# Replacements in a minibinder against a LytTR family regulator

The target was a LytTR family transcriptional regulator from Lacihabitans.

Target sequence: MALKNLHIIRNIELDPEDILMFESDVNYSLIWLQNGRKLTVAKTLKQISEIVKDAPFVRVNRQVMLNAFHVKCLGDNTNKQTVELNNGVKITFSRRRAADAQNYIQKYLIN

Starting binder sequence: DLKEKKEAAKAIFEAFKEKGGDDPDDVVVISDEDDESKMEVLYVDDNDNPYYFKIKDIDSAEEEAEEFVEKVENQ

Predicted starting complex, target first:
């Protein structure tokens, strides 16, 4: 199934595959792109989630909503539950969200 | 220096807000993971014209953004 381009900001069209994650900073969000660029927009994660609801983004803690397509692996059981993205960044699940978010992500790790 | 980039981005947004930009979709701050000192601003005016602006010094980002807004508004 092909994903539609996203209009998070007027006159900028983003391919969901180019987005690794969204990171909250109070009233602003950072969009982490695969090419190493970050876009700062004046939108909250709540506002962004409505725009991207048909793409495989999942909230993993208060600050991060990541793209399940770009997960490299889930963390081990001996430390805090973590997820590693394809760029090597590691994110820790909030305890409340860990089970549901891991189940969501697992659907995209099947080859 | 991610903290410095976040503070600079907030200052840039504040400069546009103080000059009468109310639409949150008017401004995007662009930064690059590989070059901590490079930041760019995309501004779209009421006529949907895009403007790009490079921040030369992160420590003066607010001042540079204010100057850019003044130039755009005086065109």
């Amino acid at each position: 199934m092909a994903l539609k381009n996203l209009h998070i900001i007027r006159n900028i069209e983003l391919d969901p595959e180019d987005i690794l994650m969204f990171e909250s900073d109070v009233n602003y969000s950072l969009i982490w792109l695969q090419n190493g660029r970050k876009l700062t927009v004046a939108k909250t994660l709540k506002q962004i989630s409505e725009i991207v609801k048909d793409a495989p983004f999942v909230r993993v803690n208060r600050q991060v909503m990541l793209n399940a397509f770009h997960v490299k692996c889930l963390g081990d059981n001996t430390n805090k539950q973590t997820v590693e993205l394809n760029n090597g960044v590691k994110i820790t699940f909030s305890r409340r969200r860990a089970a549901d978010a891991q189940n969501y992500i697992q659907k995209y790790l099947i080859n | 220096d991610l903290k410095e980039k976040k503070e600079a981005a907030k200052a840039i947004f504040e400069a546009f807000k103080e000059k009468g930009g109310d639409d949150p979709d008017d401004v995007v701050v662009i930064s690059d993971e590989d070059d901590e000192s490079k930041m760019e601003v995309l501004y779209v005016d009421d006529n949907d014209n895009p403007y790009y602006f490079k921040i030369k010094d992160i420590d003066s980002a607010e001042e540079e953004a204010e100057e850019f807004v003044e130039k755009v508004e005086n065109q």

All structures and changes in binding were computed predictions, not measurements.

## Lys10 to Arg, Ser31 to Thr, Asp48 to Gly

In the binder's first helix, Lys10 formed a salt bridge with target Asp25 and lay against target Tyr28. On the binder's strands, Ser31 paired backbones with target Lys38, and Asp48 formed a salt bridge with target Arg10.

With these replacements in place, the target was predicted to be engaged better, and the variant became the working design. Binder Arg10 and Thr31 kept their predecessors' contacts, while Gly48 lost its bridge, so the contacts did not explain the gain.

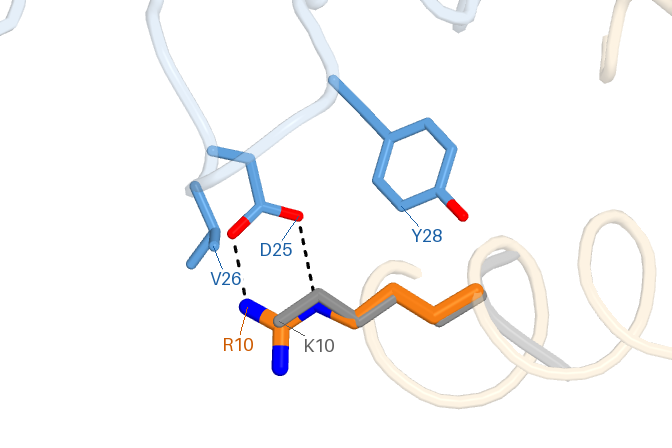
Lys10 (gray) to Arg (orange), with target Asp25, Val26 and Tyr28 (blue). Dashes in these pictures mark polar contacts in a single prediction; the text counts only contacts that most of the models share.

## Leu42 to Ile, Asp45 to Gln

On the binder's second strand, Leu42 rested on target Ile12, and Asp45 made a backbone hydrogen bond to target Arg10.

Predicted engagement persisted essentially unchanged, and the working design was kept. Gln45 only grazed target Arg10, while Ile42 still met Ile12, suggesting that either aliphatic side chain suited this spot.

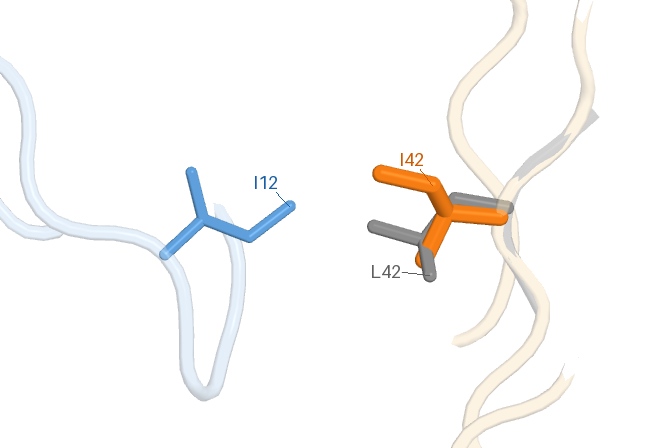
Leu42 to Ile, with target Ile12.

## Phe13 to Leu, Asp26 to Asn, Phe68 to Ile

Phe13, in the binder's first helix, covered target Tyr28, Thr40, Val41 and Ala42. Loop residue Asp26 bridged to target Arg10, and second-helix Phe68 had no lasting target contact.

This variant was a predicted winner for binding and became the working design. Leu13 covered the same patch except Ala42, and Asn26 lost the bridge. Binder Glu14 gained a hydrogen bond to target Tyr28, and binder Asp25 paired backbones with target Arg10. The smaller leucine may have allowed closer seating, although no replacement was tested alone.

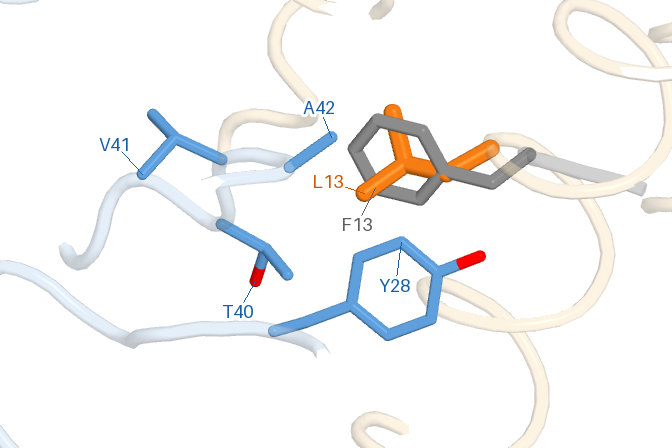
Phe13 to Leu, with target Tyr28, Thr40, Val41 and Ala42.

## Lys6 to Ile, Ala9 to Ser, Arg10 to Gln

Along the binder's first helix, Lys6 bridged to target Glu23 and touched target Leu30, Ala9 sat against target Thr40, and Arg10 bridged to target Asp25.

With these replacements, modelled engagement was worse than in the working design. Ile6 and Ser9 retained the packing, and Gln10 hydrogen-bonded to target Asp25. Losing both salt bridges to this acidic patch was the likely cost.

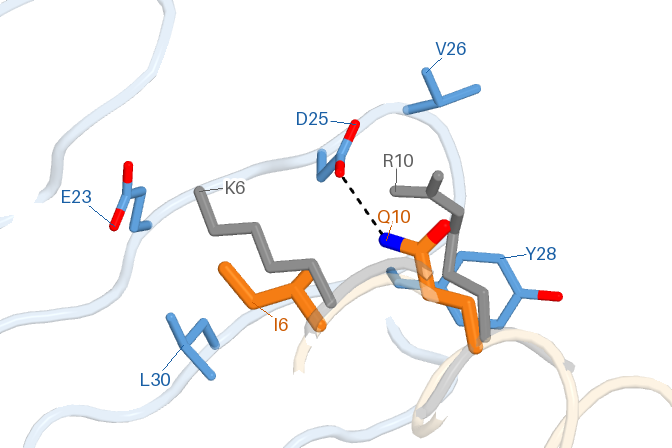
Arg10 to Gln and Lys6 to Ile, with target Glu23, Asp25, Tyr28 and Leu30.

## Ala9 to Leu, Glu14 to Gln, Asp25 to Asn

Binder Ala9 touched target Thr40, and Glu14 hydrogen-bonded to target Tyr28. In a binder loop, Asp25 paired backbones with target Arg10 and bridged to target Lys43.

Predicted engagement waned sharply. Leu9 and Gln14 scarcely reached their partners, and Asn25 kept the backbone bond but reduced the bridge to a hydrogen bond. Binder Lys6 also lost its contacts, perhaps because added bulk at position 9 displaced the helix.

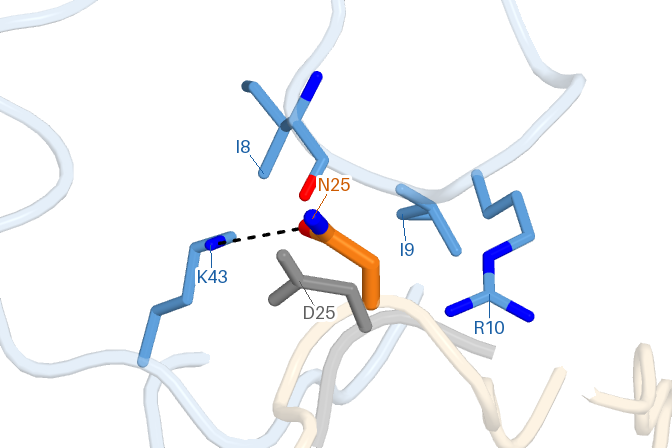
Asp25 to Asn, with target Ile8, Ile9, Arg10 and Lys43.

## Asp25 to Gln, Ile30 to Tyr, Asp46 to Glu

Binder Asp25 held target Arg10 and Lys43, first-strand Ile30 lay on target Leu39, and loop residue Asp46 bridged to target Arg10.

The combination was a heavy loser for predicted binding. Gln25 hydrogen-bonded to Lys43 but left target Arg10, which Glu46 only brushed. Tyr30 additionally reached target Arg37, as did binder Asp32, but such gains apparently could not offset the lost loop bridges.

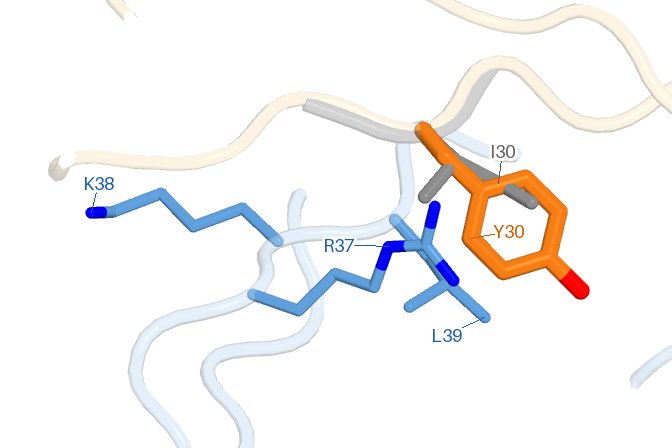
Ile30 to Tyr, with target Arg37, Lys38 and Leu39.

## Lys6 to Ile, Arg10 to Glu

Binder Lys6 and Arg10 supplied the positive partners for target Glu23 and Asp25.

With both replaced, the target was predicted to be engaged worse than by the working design. Packing survived, but both bridges disappeared and Glu10 placed a negative charge beside target Asp25. This again suggested a need for basic residues here.

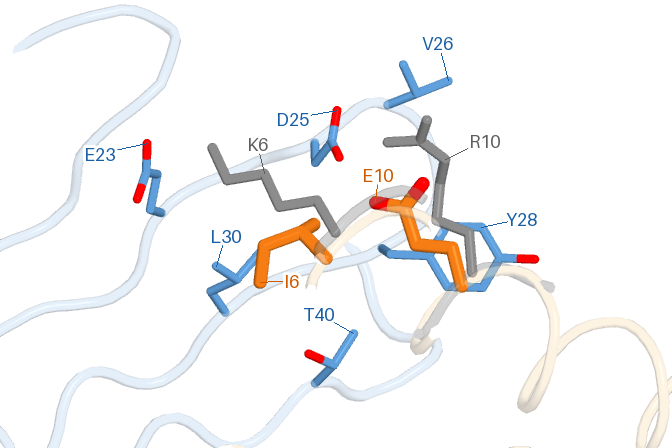
Arg10 to Glu and Lys6 to Ile, with target Glu23, Asp25, Tyr28 and Leu30.

## Leu13 to Ile, Asp25 to Trp, Leu42 to Val

Binder Leu13 contacted target Tyr28, Thr40 and Val41. Binder Asp25 held target Arg10 and Lys43, and Leu42 met target Ile12.

Computed engagement waned. Ile13 kept the same partners, whereas Trp25 merely leaned on Lys43 and the shorter Val42 hardly reached Ile12. The latter changes seemed the likelier causes.

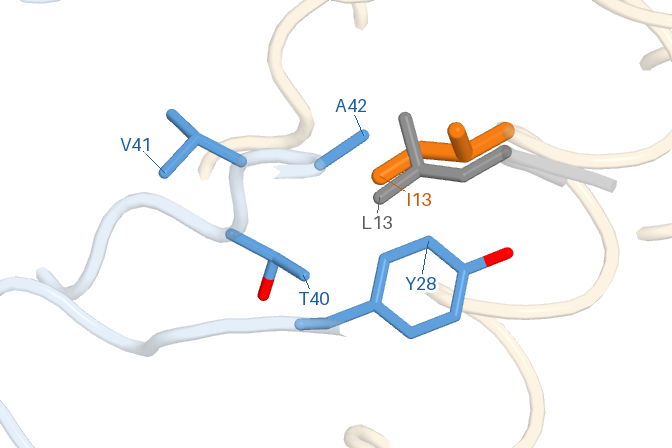
Leu13 to Ile, with target Tyr28, Thr40, Val41 and Ala42.

## Lys6 to Phe, Val28 to Ile, Thr31 to Glu

Binder Lys6 bridged to target Glu23. On the binder's first strand, Val28 touched target Ile9, Leu39 and Val41, while Thr31 bonded to the backbone of target Lys38.

This variant was a predicted loser by a wide margin. Phe6 could not form the bridge, and Ile28 lost Val41. Glu31 stayed paired, but binder Asp25's neighbor Pro24 left target Ala42, and binder Glu33 lost its backbone bond to target Gly36, suggesting a shifted strand.

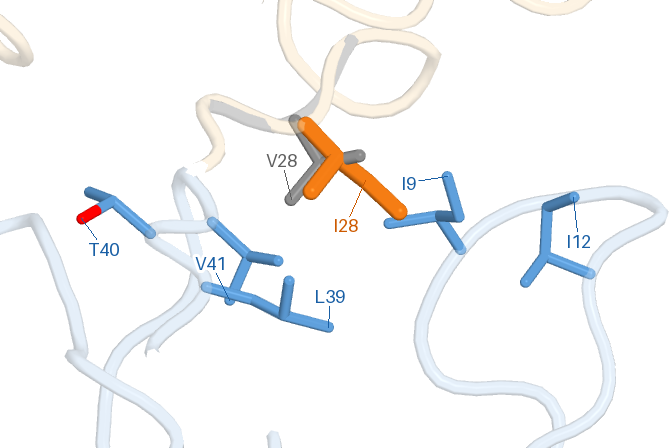
Val28 to Ile, with target Ile9, Leu39 and Val41.

## Lys6 to Ala, Leu13 to Tyr, Gly48 to Trp

Binder Lys6 contacted target Glu23 and Leu30, Leu13 occupied the patch around target Tyr28, and Gly48 grazed target Asn11.

With these replacements in place, predicted engagement was far worse than in the working design. No reliable bound arrangement emerged, so contacts could not explain the loss. Removing a charge while adding bulky rings may have spoiled the fit.

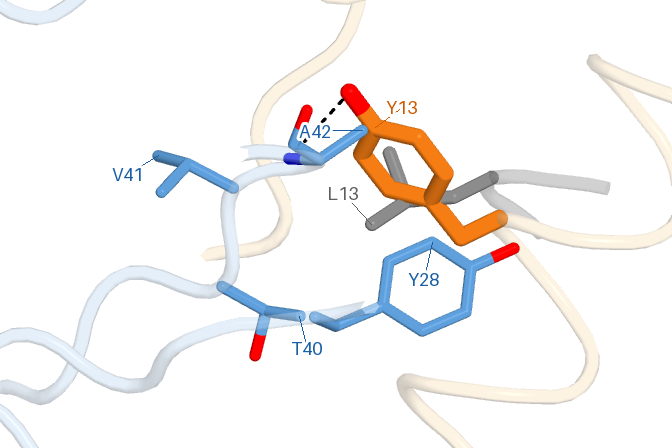
Leu13 to Tyr, with target Tyr28, Thr40, Val41 and Ala42.

## Ala9 to Met, Asp23 to Leu, Asp46 to Asn

Binder Ala9 sat against target Thr40, and binder loop residues Asp23 and Asp46 both bridged to target Arg10.

Modelled engagement waned. Met9 still touched Thr40, Leu23 settled on target Tyr28 and Ala42, and binder Glu40 gained a bridge to target Arg37. These probably failed to repay the loss of both loop bridges and of the contact between binder Lys6 and target Leu30.

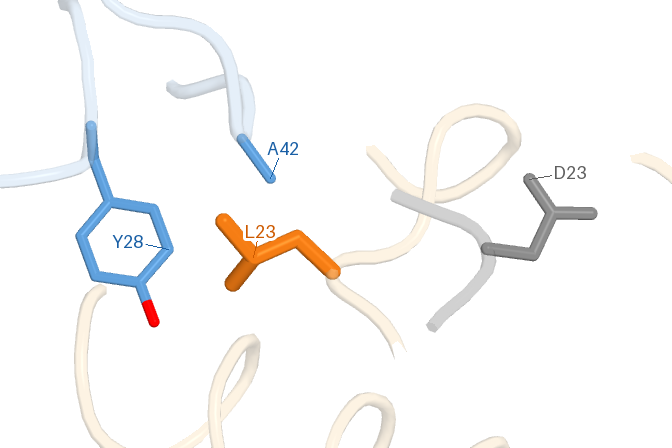
Asp23 to Leu, with target Tyr28 and Ala42 and the old binder overlaid on the new pose.

## Leu13 to Lys, Asp23 to Asn

Binder Leu13 lay on target Tyr28, Thr40 and Val41, and binder Asp23 bridged to target Arg10.

The pair was a heavy loser for predicted binding. Lys13 touched target Tyr28 and Ala42 but left Thr40 and Val41, and Asn23 lost the bridge. A charged side chain probably suited the largely nonpolar patch poorly, though either replacement could have contributed.

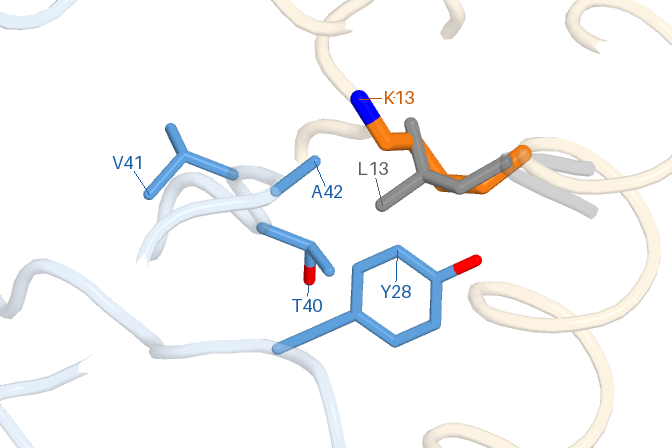
Leu13 to Lys, with target Tyr28, Thr40, Val41 and Ala42.

## Leu2 to Glu, Leu13 to Phe, Val29 to His

In the binder's first helix, Leu2 brushed target Lys38 and Leu13 covered the patch around target Tyr28. First-strand Val29 paired backbones with target Thr40.

With these replacements, the target was predicted to be engaged far worse, and the binder could not be placed reliably. Earlier designs had accommodated Phe13, which cast more suspicion on His29, Glu2 or the combination.

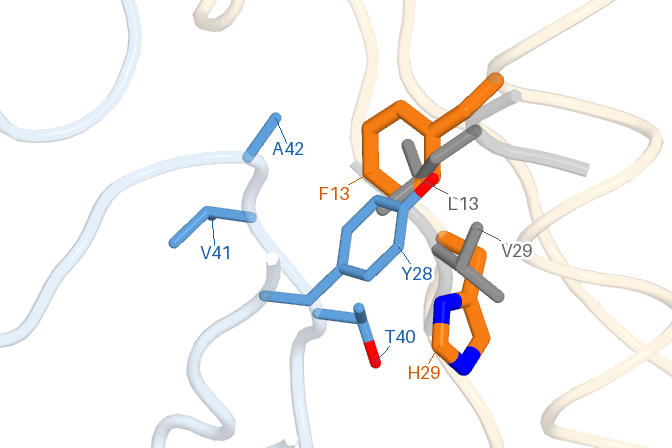
Leu13 to Phe and Val29 to His, with target Tyr28, Thr40, Val41 and Ala42.

## Leu13 to Lys, Val27 to Ala, Asp32 to Leu

Binder Leu13 occupied the same patch. On the binder's first strand, Val27 lightly touched target Ile9, and Asp32 skimmed target Gly36 and Arg37.

Predicted engagement waned steeply, leaving no dependable complex to inspect. Both Lys13 variants had thus fared badly, consistent with a nonpolar preference there, although the strand replacements may have added damage.

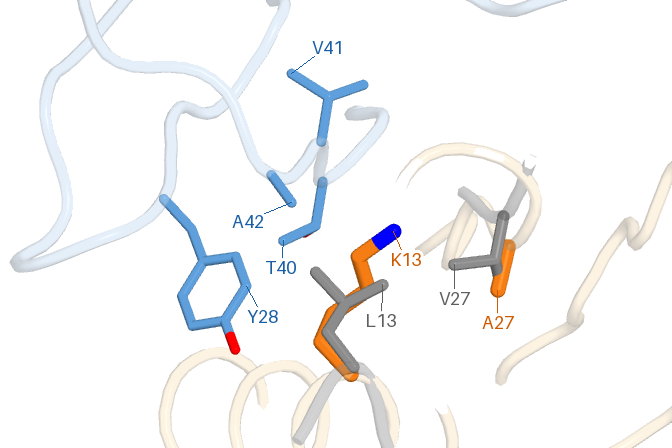
Leu13 to Lys and Val27 to Ala, with target Tyr28, Thr40, Val41 and Ala42.

## Ala9 to Ile, Asp25 to Arg, Gly48 to Arg

In the binder, Ala9 met target Thr40, Asp25 held target Arg10 and Lys43, and Gly48 grazed target Asn11.

This variant was a loser for predicted binding. Arg48 rested on Asn11, but Arg25 made no lasting contact, plausibly repelled by the basic target residues. Ile9 kept Thr40 while binder Leu13 lost it and binder Lys6 disengaged, again suggesting crowding at position 9.

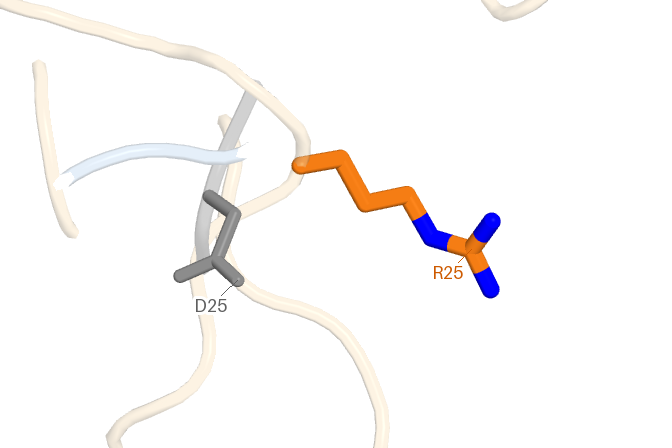
Asp25 to Arg, with the old binder overlaid on the new pose and no target residue near enough to draw.

## Val28 to Ala, Glu33 to Asp

Binder Val28 touched target Ile9, Leu39 and Val41, and loop residue Glu33 paired backbones with target Gly36.

With this pair in place, the target was predicted to be engaged better, and the variant became the working design. Ala28 touched only Ile9, while Asp33 kept Gly36 and added a salt bridge to target Lys38. Binder Arg10 reached target Val26, and binder Val44 gained a backbone hydrogen bond to target Arg10. The new bridge, closer seating over alanine, or both may have helped.

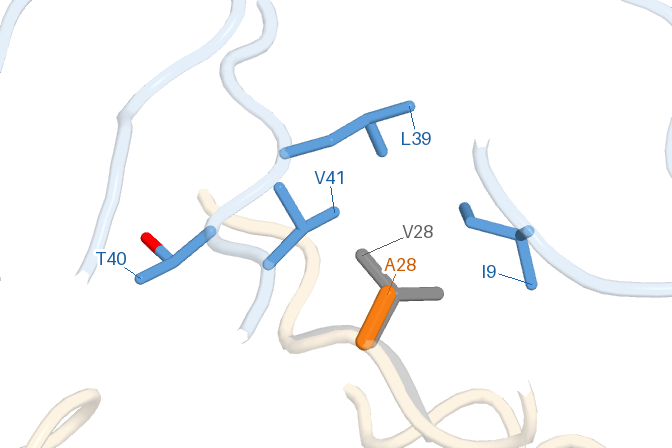
Val28 to Ala, with target Ile9, Leu39, Thr40 and Val41.

## Val44 to Pro, Asp45 to Ala

On the binder's second strand, both residues made backbone hydrogen bonds to target Arg10, and Val44 also touched target Ile12.

Predicted engagement waned. Both bonds disappeared, as did the backbone pairing of binder Asp25 with target Arg10, although binder Asn26 and Pro50 gained contacts. Proline, which constrains the backbone and lacks an amide hydrogen, may have distorted the strand.

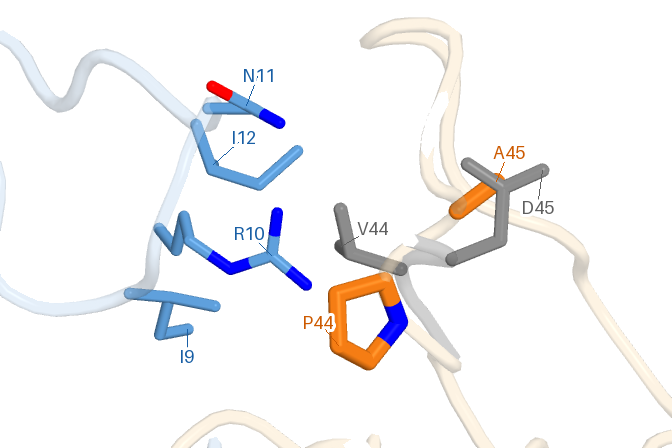
Val44 to Pro and Asp45 to Ala, with target Ile9, Arg10, Asn11 and Ile12.

## The best design and what the predictions favored

The best design combined Lys10 to Arg, Phe13 to Leu, Asp26 to Asn, Val28 to Ala, Ser31 to Thr, Glu33 to Asp, Asp48 to Gly and Phe68 to Ile. Its predicted binding was far better than the starting design's, with a confidently modelled interface.

Final binder sequence: DLKEKKEAARAILEAFKEKGGDDPDNVAVITDDDDESKMEVLYVDDNGNPYYFKIKDIDSAEEEAEEIVEKVENQ

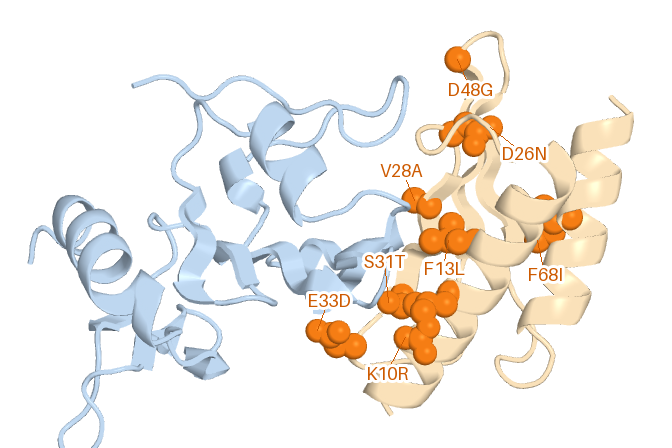
The final complex, with the target pale blue, the binder pale orange and side chains differing from the start as orange spheres.

The predictions favored a binder whose positions 29, 31 and 33 paired backbones with target Thr40, Lys38 and Gly36, best with a small Ala28 and an acidic Asp33 together. On the helix, they favored basic residues at 6 and 10 facing target Glu23 and Asp25, alanine at 9, leucine at 13 and a hydrogen-bonding Glu14 beside target Tyr28. Aspartates at binder positions 23, 25 and 46 suited the region of target Arg10 and Lys43, and leucine or isoleucine at 42 suited target Ile12.

The predictions disfavored removing or reversing those charges, enlarging position 9, placing lysine at 13 and putting proline at 44. Because every variant combined replacements, these preferences for individual positions remained inferences.